# Side-chain replacements in a minibinder against ribosomal protein bS16

The target was bS16 from Spirochaetota, a protein of the small ribosomal subunit. Its binding site spanned strands, adjoining loops and helices, and mixed basic side chains with aromatic and aliphatic ones. All structures and binding effects described here were computed, and none was measured.

Target sequence: MSTSMRLKRFGSKKRPYYRIVVMDSRQAPSSKTIDEVGQYHPVENKEKQVIVDAAKVKSWLAKGVQPSATVKQLLNKQGITIDRTVQE

Starting sequence of the 94-residue minibinder: SNEGLYTPERKKFIKKLKKYLKKQIKIMKKKAKKAVKKSKEVKELYEQFYKIFSFAYTILSNKGMDQDDYELAVELYELGEDIKKKLLKAIKKQ

This is the structural model for those sequences.
């Protein structure tokens, strides 16, 4: 399985944001995004900082998609528990 | 582990940056303590600063950290430094 869930950088240098995306982990830079499941806005406050489509995330995790360490941290903060049976 | 993925220079930088992030959180908490009660601007800037530096620290402490995670942590550190400058200015206005 070479599909992963990771952050992809967008925005400007002064106001970056990131999309939480599903993509092929074997691909070099410029890999095509298979799906977008959320966003992380480090300079926003409160509820707007992390936006997650929980249904999409859970669907991809059930298919065996591996979230990066950082995506795991963000998902945990949003109350989306990573199944222990798929932990490394 | 990821020990074979990092150069000695990067390992040293990560250790140094982690110490810096924690130290700066403590320093800025003390400097902002009174001003956060009097200024919504200081309160919001401190909260932004704290969340960004804390997240950078968490990423750098994660044994599963890959290159993309590392680059995010460094960018968060740089962004947090910009916010720290704004926070210091806002504290001075008090």
């Amino acid at each position: 399985m070479s599909t992963s869930m990771r952050l992809k950088r967008f925005g400007s240098k002064k106001r970056p944001y990131y999309r939480i995306v599903v993509m092929d982990s074997r691909q070099a830079p410029s890999s095509k995004t298979i799906d977008e499941v959320g966003q992380y806005h480090p300079v926003e406050n409160k509820e707007k900082q992390v936006i997650v489509d929980a249904a999409k995330v859970k669907s991809w995790l059930a298919k065996g998609v591996q979230p990066s360490a950082t995506v795991k941290q963000l998902l945990n903060k949003q109350g989306i528990t990573i199944d222990r049976t798929v932990q490394e | 582990s990821n020990e074979g993925l990092y150069t000695p220079e990067r390992k040293k930088f990560i250790k140094k940056l982690k110490k810096y992030l924690k130290k700066q959180i403590k320093i800025m908490k003390k400097k902002a303590k009174k001003a956060v009660k009097k200024s919504k601007e200081v309160k919001e800037l401190y909260e932004q600063f704290y969340k960004i530096f804390s997240f950078a620290y968490t990423i750098l402490s994660n044994k599963g950290m890959d290159q993309d995670d590392y680059e995010l942590a460094v960018e968060l550190y740089e962004l947090g430094e910009d916010i720290k400058k704004k926070l210091l200015k806002a504290i001075k206005k008090q």

The starting binder engaged the site mainly through its third and fourth helices. On helix 3, I52 rested on target P42, F55 on target Y40, T70 and L74, and I59 on target T70. On helix 4, D68 and E75 formed salt bridges with target R6 and R9, respectively, while L72, L76 and L79 covered the target surface around P16, Y18, Y40, P42 and V43. Each round made replacements in the incumbent, the best design up to that point, and was judged against it.

## Round 1: I59F/L72M

I59F/L72M was predicted to be damaging. In the incumbent, binder I59 on helix 3 lay against target T70, and binder L72 on helix 4 against target Y18. The variant could not be placed reliably, so its contacts were unknown. A bulkier ring or a more flexible chain may have fitted these spots poorly.

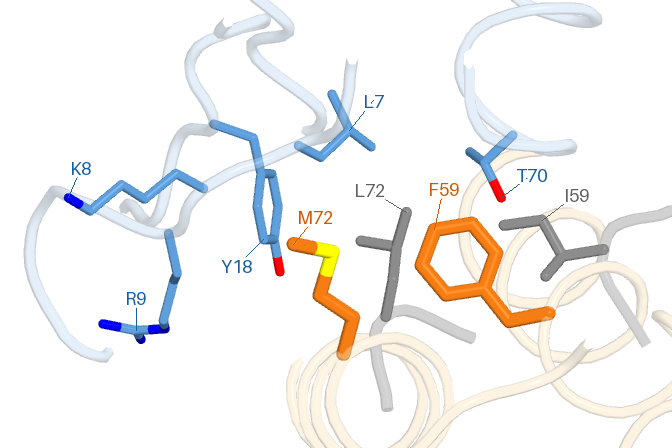
Binder replacements L72M and I59F with target L7, R9, Y18 and T70, showing old side chains in gray, new ones in orange and target residues in blue. These views use one predicted model apiece and draw its polar contacts as dashes; the description keeps to bonds found in a majority of the models.

## Round 2: I52Y/L72Y

I52Y/L72Y was expected to reduce affinity greatly. Tyrosines took the place of the aliphatic side chains that had met target P42 and Y18, and no dependable binding mode emerged. Crowding by either large, polar-tipped ring was a plausible cause.

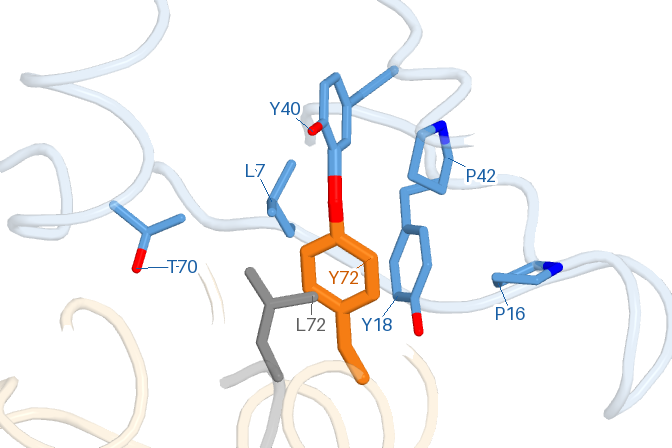
Binder L72Y with target L7, Y18, Y40 and T70.

## Round 3: E44R/E75R

The prediction for E44R/E75R was a damaging effect. Binder position 44, on helix 3, only grazed target N45 with either side chain. Binder E75 had paired with target R9, hydrogen-bonded to target Y18 and touched target P16. Arginine kept only packing against R9 and set positive charges side by side, which may have contributed to the loss.

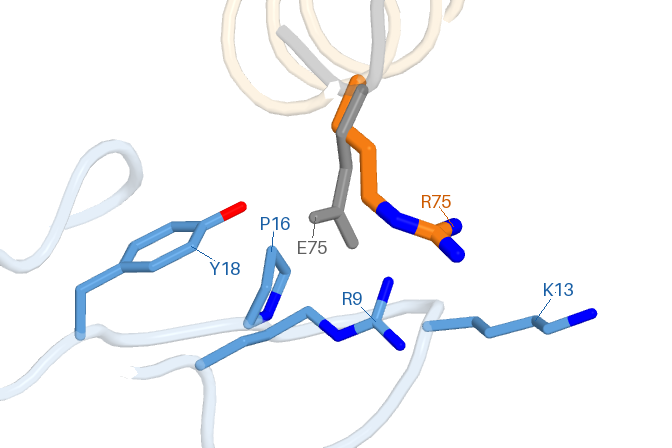
Binder E75R with target R9, P16 and Y18.

## Round 4: D69E/E75P

D69E/E75P was also predicted to be damaging. Binder D69, on helix 4, had hydrogen-bonded to target T70, and the variant's position on the target was uncertain. Glutamate may have been too long for that bond, while proline removed the charge facing target R9 and could have distorted the helix.

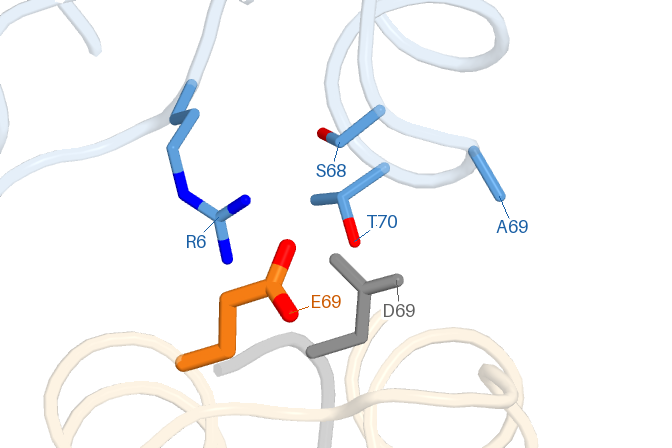
Binder D69E with target R6, S68, A69 and T70.

## Round 5: Q48I/K51S

Q48I/K51S, both on helix 3, was expected to enhance affinity. Binder Q48 had hydrogen-bonded to the backbone of target V43, whereas isoleucine packed against target E44. Binder K51 had merely brushed target K46 and Q49, and the shorter serine formed a hydrogen bond with Q49. Added nonpolar packing, the new bond or removal of a charge near a target lysine could each have helped. Both replacements were carried forward.

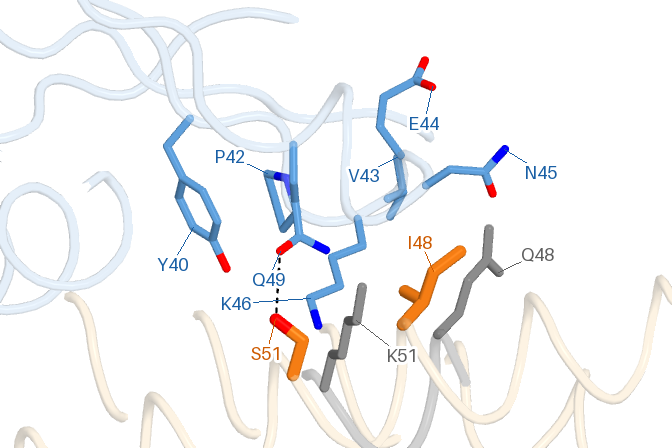
Binder Q48I and K51S with target V43, E44, K46 and Q49.

## Round 6: E75V/L76K

For E75V/L76K, a large reduction in affinity was expected. In the incumbent, binder E75 paired with target R9, and binder L76 lightly touched target Y40. The variant had no trustworthy pose. Valine could not form the salt bridge, and lysine probably brought an unwelcome charge to a largely nonpolar patch.

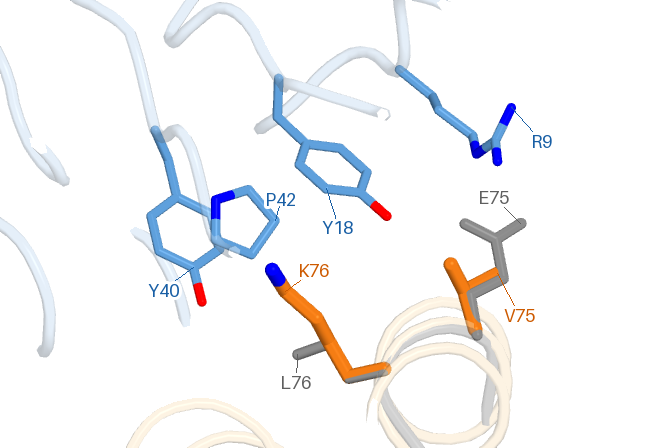
Binder E75V and L76K, laid onto the earlier design's pose, with target R9, Y18, Y40 and P42.

## Round 7: I48F/G64N

I48F/G64N was predicted to be damaging. Phenylalanine at binder position 48 kept the contact with target E44 and added target V43. Asparagine at binder loop position 64 just reached target A69, where glycine had made no lasting contact. These contacts did not explain the loss.

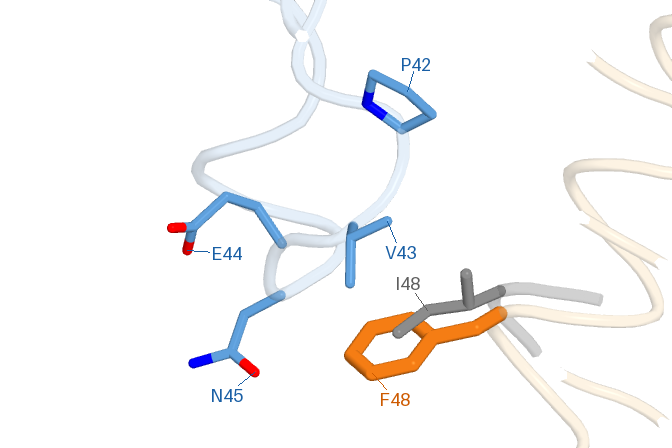
Binder I48F with target P42, V43, E44 and N45.

## Round 8: E75N/L79W

E75N/L79W was predicted to be severely damaging. Binder N75 lost the salt bridge and barely reached target R9 and Y18. Tryptophan at binder position 79 retained the leucine's packing on target P16, P42 and V43 and extended it to Y18. Wider coverage therefore did not rescue the pair, although the lost charge and the added bulk could not be separated as causes.

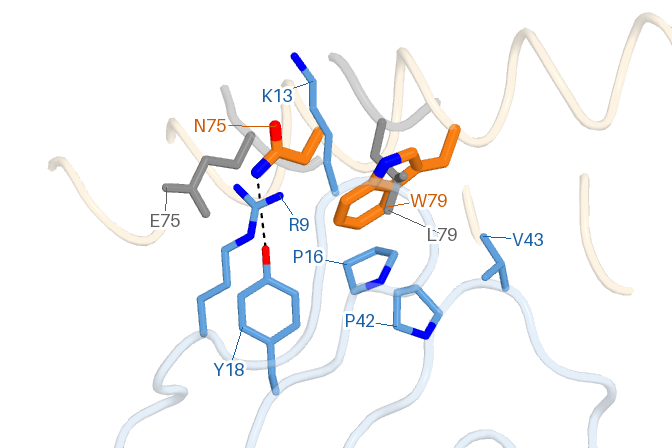
Binder L79W and E75N with target R9, P16, Y18, P42 and V43.

## Round 9: E44R/L76A

Affinity was expected to fall sharply with E44R/L76A. Binder E44 and L76 had made only marginal contact with target N45 and Y40, respectively, yet the variant could not be positioned with confidence. The leucine may have supported the binder's own helix packing, or the charge reversal may have been unfavorable near a basic target.

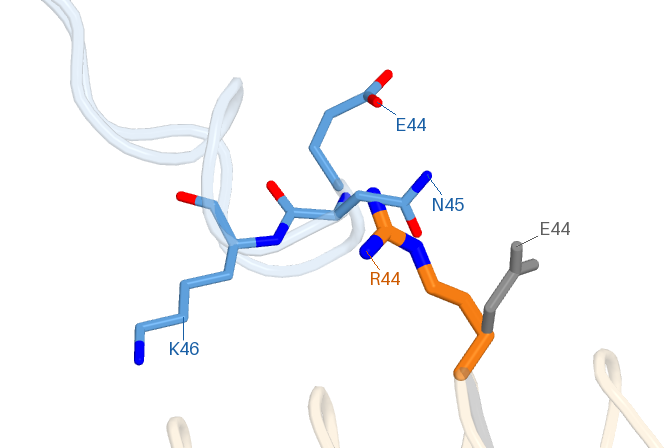
Binder E44R, laid onto the earlier design's pose, with target E44, N45 and K46.

## Round 10: T58S/G64K

T58S/G64K was predicted to be advantageous. On helix 3, binder T58 had packed against target Q73, and serine instead hydrogen-bonded to it, including through the backbone. Binder K64 came close to the like-charged target K72, which would ordinarily be unfavorable. The polar bonding offered the more obvious explanation, but neither replacement was tested alone. The pair entered the incumbent.

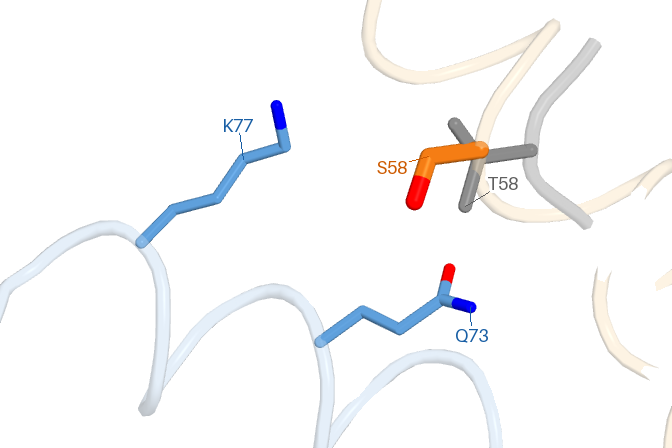
Binder T58S with target Q73 and K77.

## Round 11: E44R/L72A

E44R/L72A was expected to reduce affinity. Binder R44 gained a hydrogen bond to target N45, but alanine at binder position 72 gave up the leucine's packing on target Y18 and T70. The methyl group was probably too small to fill that space. Arginine at 44 could also have contributed, since every variant carrying it fared worse.

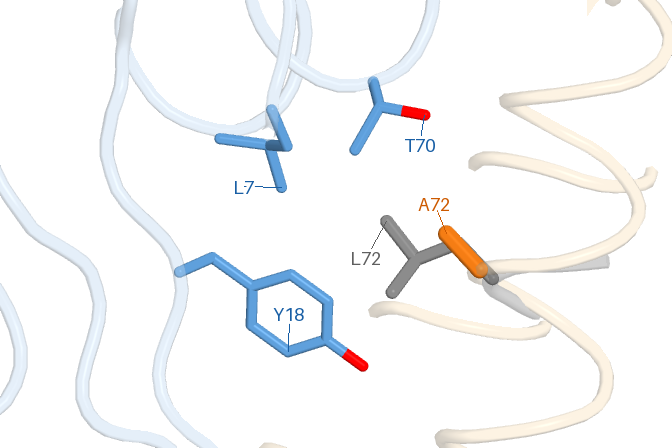
Binder L72A with target L7, Y18 and T70.

## Round 12: D68K/L79N

A strongly damaging effect was predicted for D68K/L79N. Binder D68 had formed a salt bridge with target R6, and binder L79 had covered target P16, P42 and V43. No reliable complex was obtained. The pair reversed a complementary charge and made a hydrophobic contact polar, and either change might have disrupted binding.

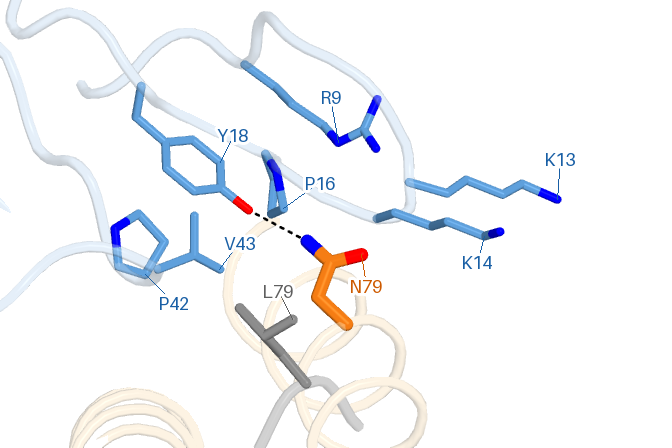
Binder L79N with target P16, Y18, P42 and V43.

## Round 13: I48L/D68A

I48L/D68A was predicted to be damaging. Binder L48 packed on target V43 instead of target E44, and binder A68 scarcely touched target R6, having no charge with which to pair. Binder L76 also lost its packing against target P42. As in round 12, the decline was consistent with a useful role for the acid at 68.

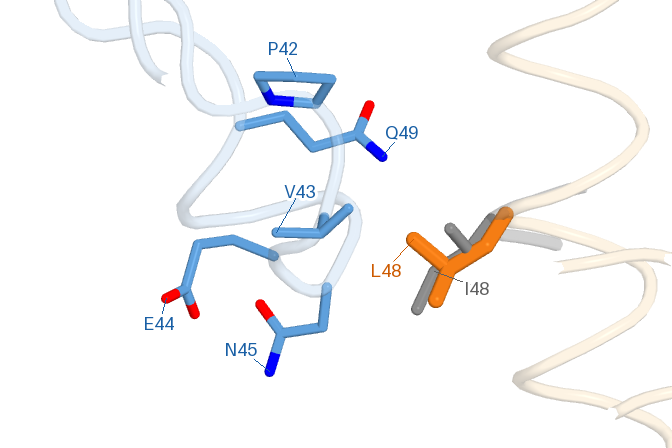
Binder I48L with target P42, V43 and E44.

## Round 14: I48Y/E75D

Reduced affinity was expected from I48Y/E75D. Binder Y48 packed on both target V43 and E44, much as phenylalanine had. Binder D75 preserved the salt bridge with target R9 but lost the hydrogen bond to target Y18, presumably because of its shorter reach. Either that loss or the ring at 48 might have been responsible.

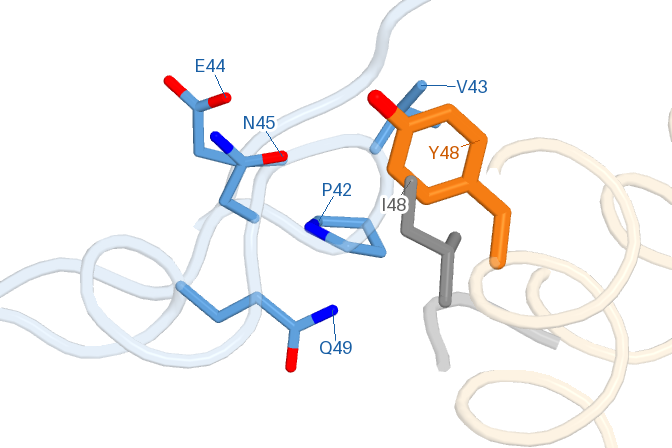
Binder I48Y with target P42, V43, E44 and N45.

## Round 15: E44D/E75R

E44D/E75R was predicted to be tolerated, with essentially no change, and the incumbent was kept. Binder D44 still only grazed target N45. Binder R75 again packed beside the like-charged target R9, forfeiting the salt bridge and the bond to target Y18. The contrast with round 3 suggested that the glutamate was not indispensable, and that position 44 or the intervening replacements influenced the result.

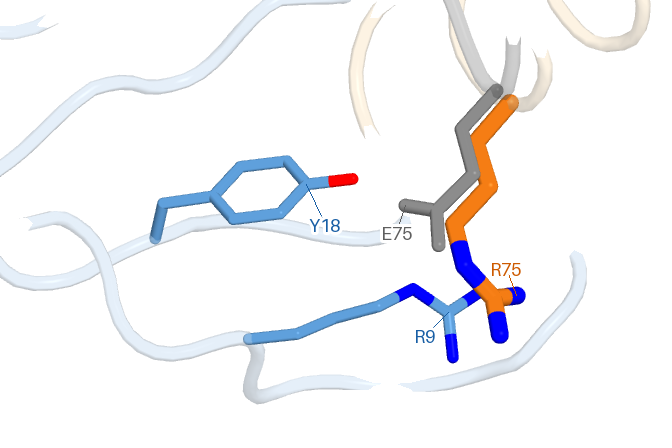
Binder E75R with target R9 and Y18.

## Round 16: E44D/L72I

An advantageous effect was predicted for E44D/L72I, and both replacements were retained. Binder D44 remained at the fringe of target N45, and binder I72 packed on target Y18 and T70 as leucine had. Elsewhere, binder D69 gained packing on target A69, while binder S58 lost its hydrogen bonding to target Q73, which was evidently dispensable. Isoleucine's different branching may have reseated helix 4, but the contacts did not clearly account for the gain.

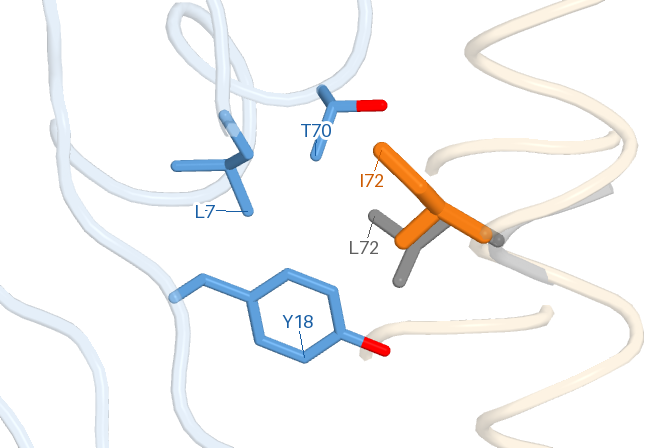
Binder L72I with target L7, Y18 and T70.

## Round 17: Y50K/D82K

Y50K/D82K was expected to leave affinity about the same, and was not adopted. Binder position 50, on helix 3, had no persistent target contact with either side chain. On helix 4, binder K82 only skimmed target K13, where aspartate had made no steady contact. Both positions probably lay too far outside the interface to matter much.

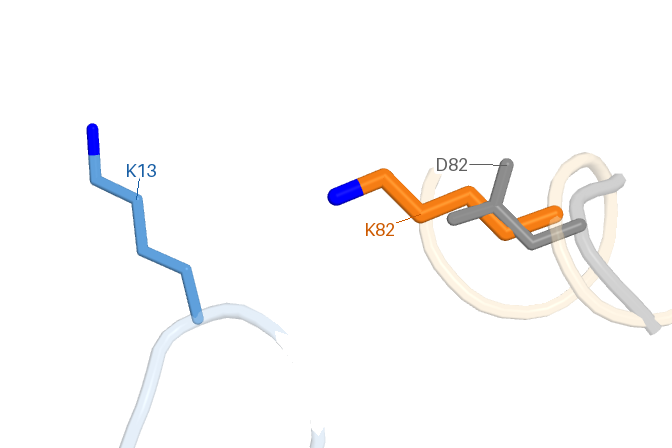
Binder D82K with target K13.

## Round 18: D69N/I72V

D69N/I72V was predicted to be highly damaging. Binder N69 kept a hydrogen bond to target T70 but lost the aspartate's bond to the T70 backbone and its packing on target A69. Binder V72 touched target L7 and Y18 and no longer T70. Binder S58 regained a backbone hydrogen bond to target Q73, while the salt bridge from binder D66 to target R6 disappeared. Together, these conservative replacements appeared to loosen the hold around target T70 and R6.

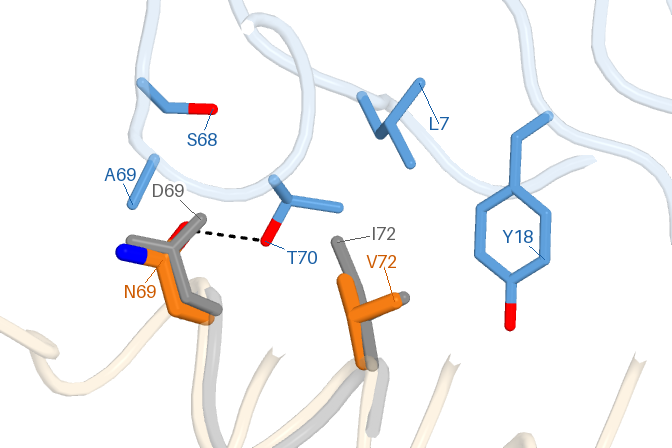
Binder D69N and I72V with target L7, Y18, A69 and T70.

## The resulting design

The best design was that of round 16, which carried E44D/Q48I/K51S/T58S/G64K/L72I. It was predicted to bind far better than the starting design, and its interface was modelled with confidence.

Final sequence: SNEGLYTPERKKFIKKLKKYLKKQIKIMKKKAKKAVKKSKEVKDLYEIFYSIFSFAYSILSNKKMDQDDYEIAVELYELGEDIKKKLLKAIKKQ

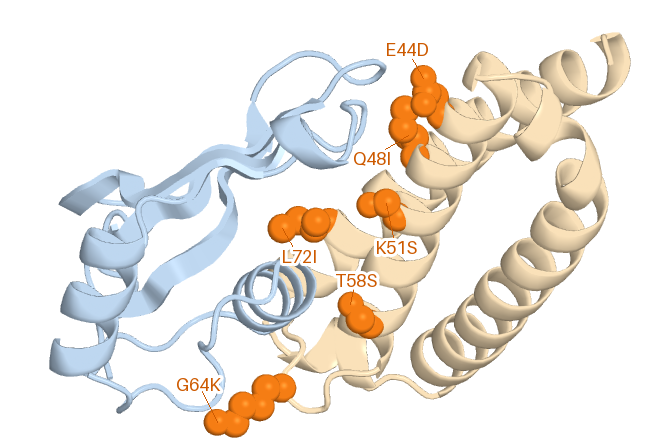
The whole final complex, with the target in pale blue, the binder in pale orange and side chains that differ from the start as orange spheres.

## What the predictions favor for this target

The predictions favored a hydrophobic core of well-fitted side chains. Binder I52, L76 and L79 converged on target P42, with L79 also covering target P16 and V43. Binder I48 met target V43, and binder I59 and I72 met target T70, with I72 also against target Y18. Binder F55, never varied, spanned target Y40, T70, Q73 and L74. Isoleucine was preferred at 48 and 72 among the combinations tried.

Around this core, the predictions favored acids: binder D66 and D68 against target R6, binder D69 at the side chain and backbone of target T70, and binder E75 reaching target R9 and Y18, although arginine at 75 was tolerated in one combination. Small polar residues suited binder position 51, where serine bonded to target Q49 and K77, and position 58, beside target Q73.

The changes to avoid were aromatic rings at binder positions 48, 52, 59, 72 and 79, shortened side chains at 72 and 76, polar or charged ones at 76 and 79, loss of the acid at 68 or 69, and arginine at 44. Because replacements were always made in pairs, these preferences remain inferences about individual positions.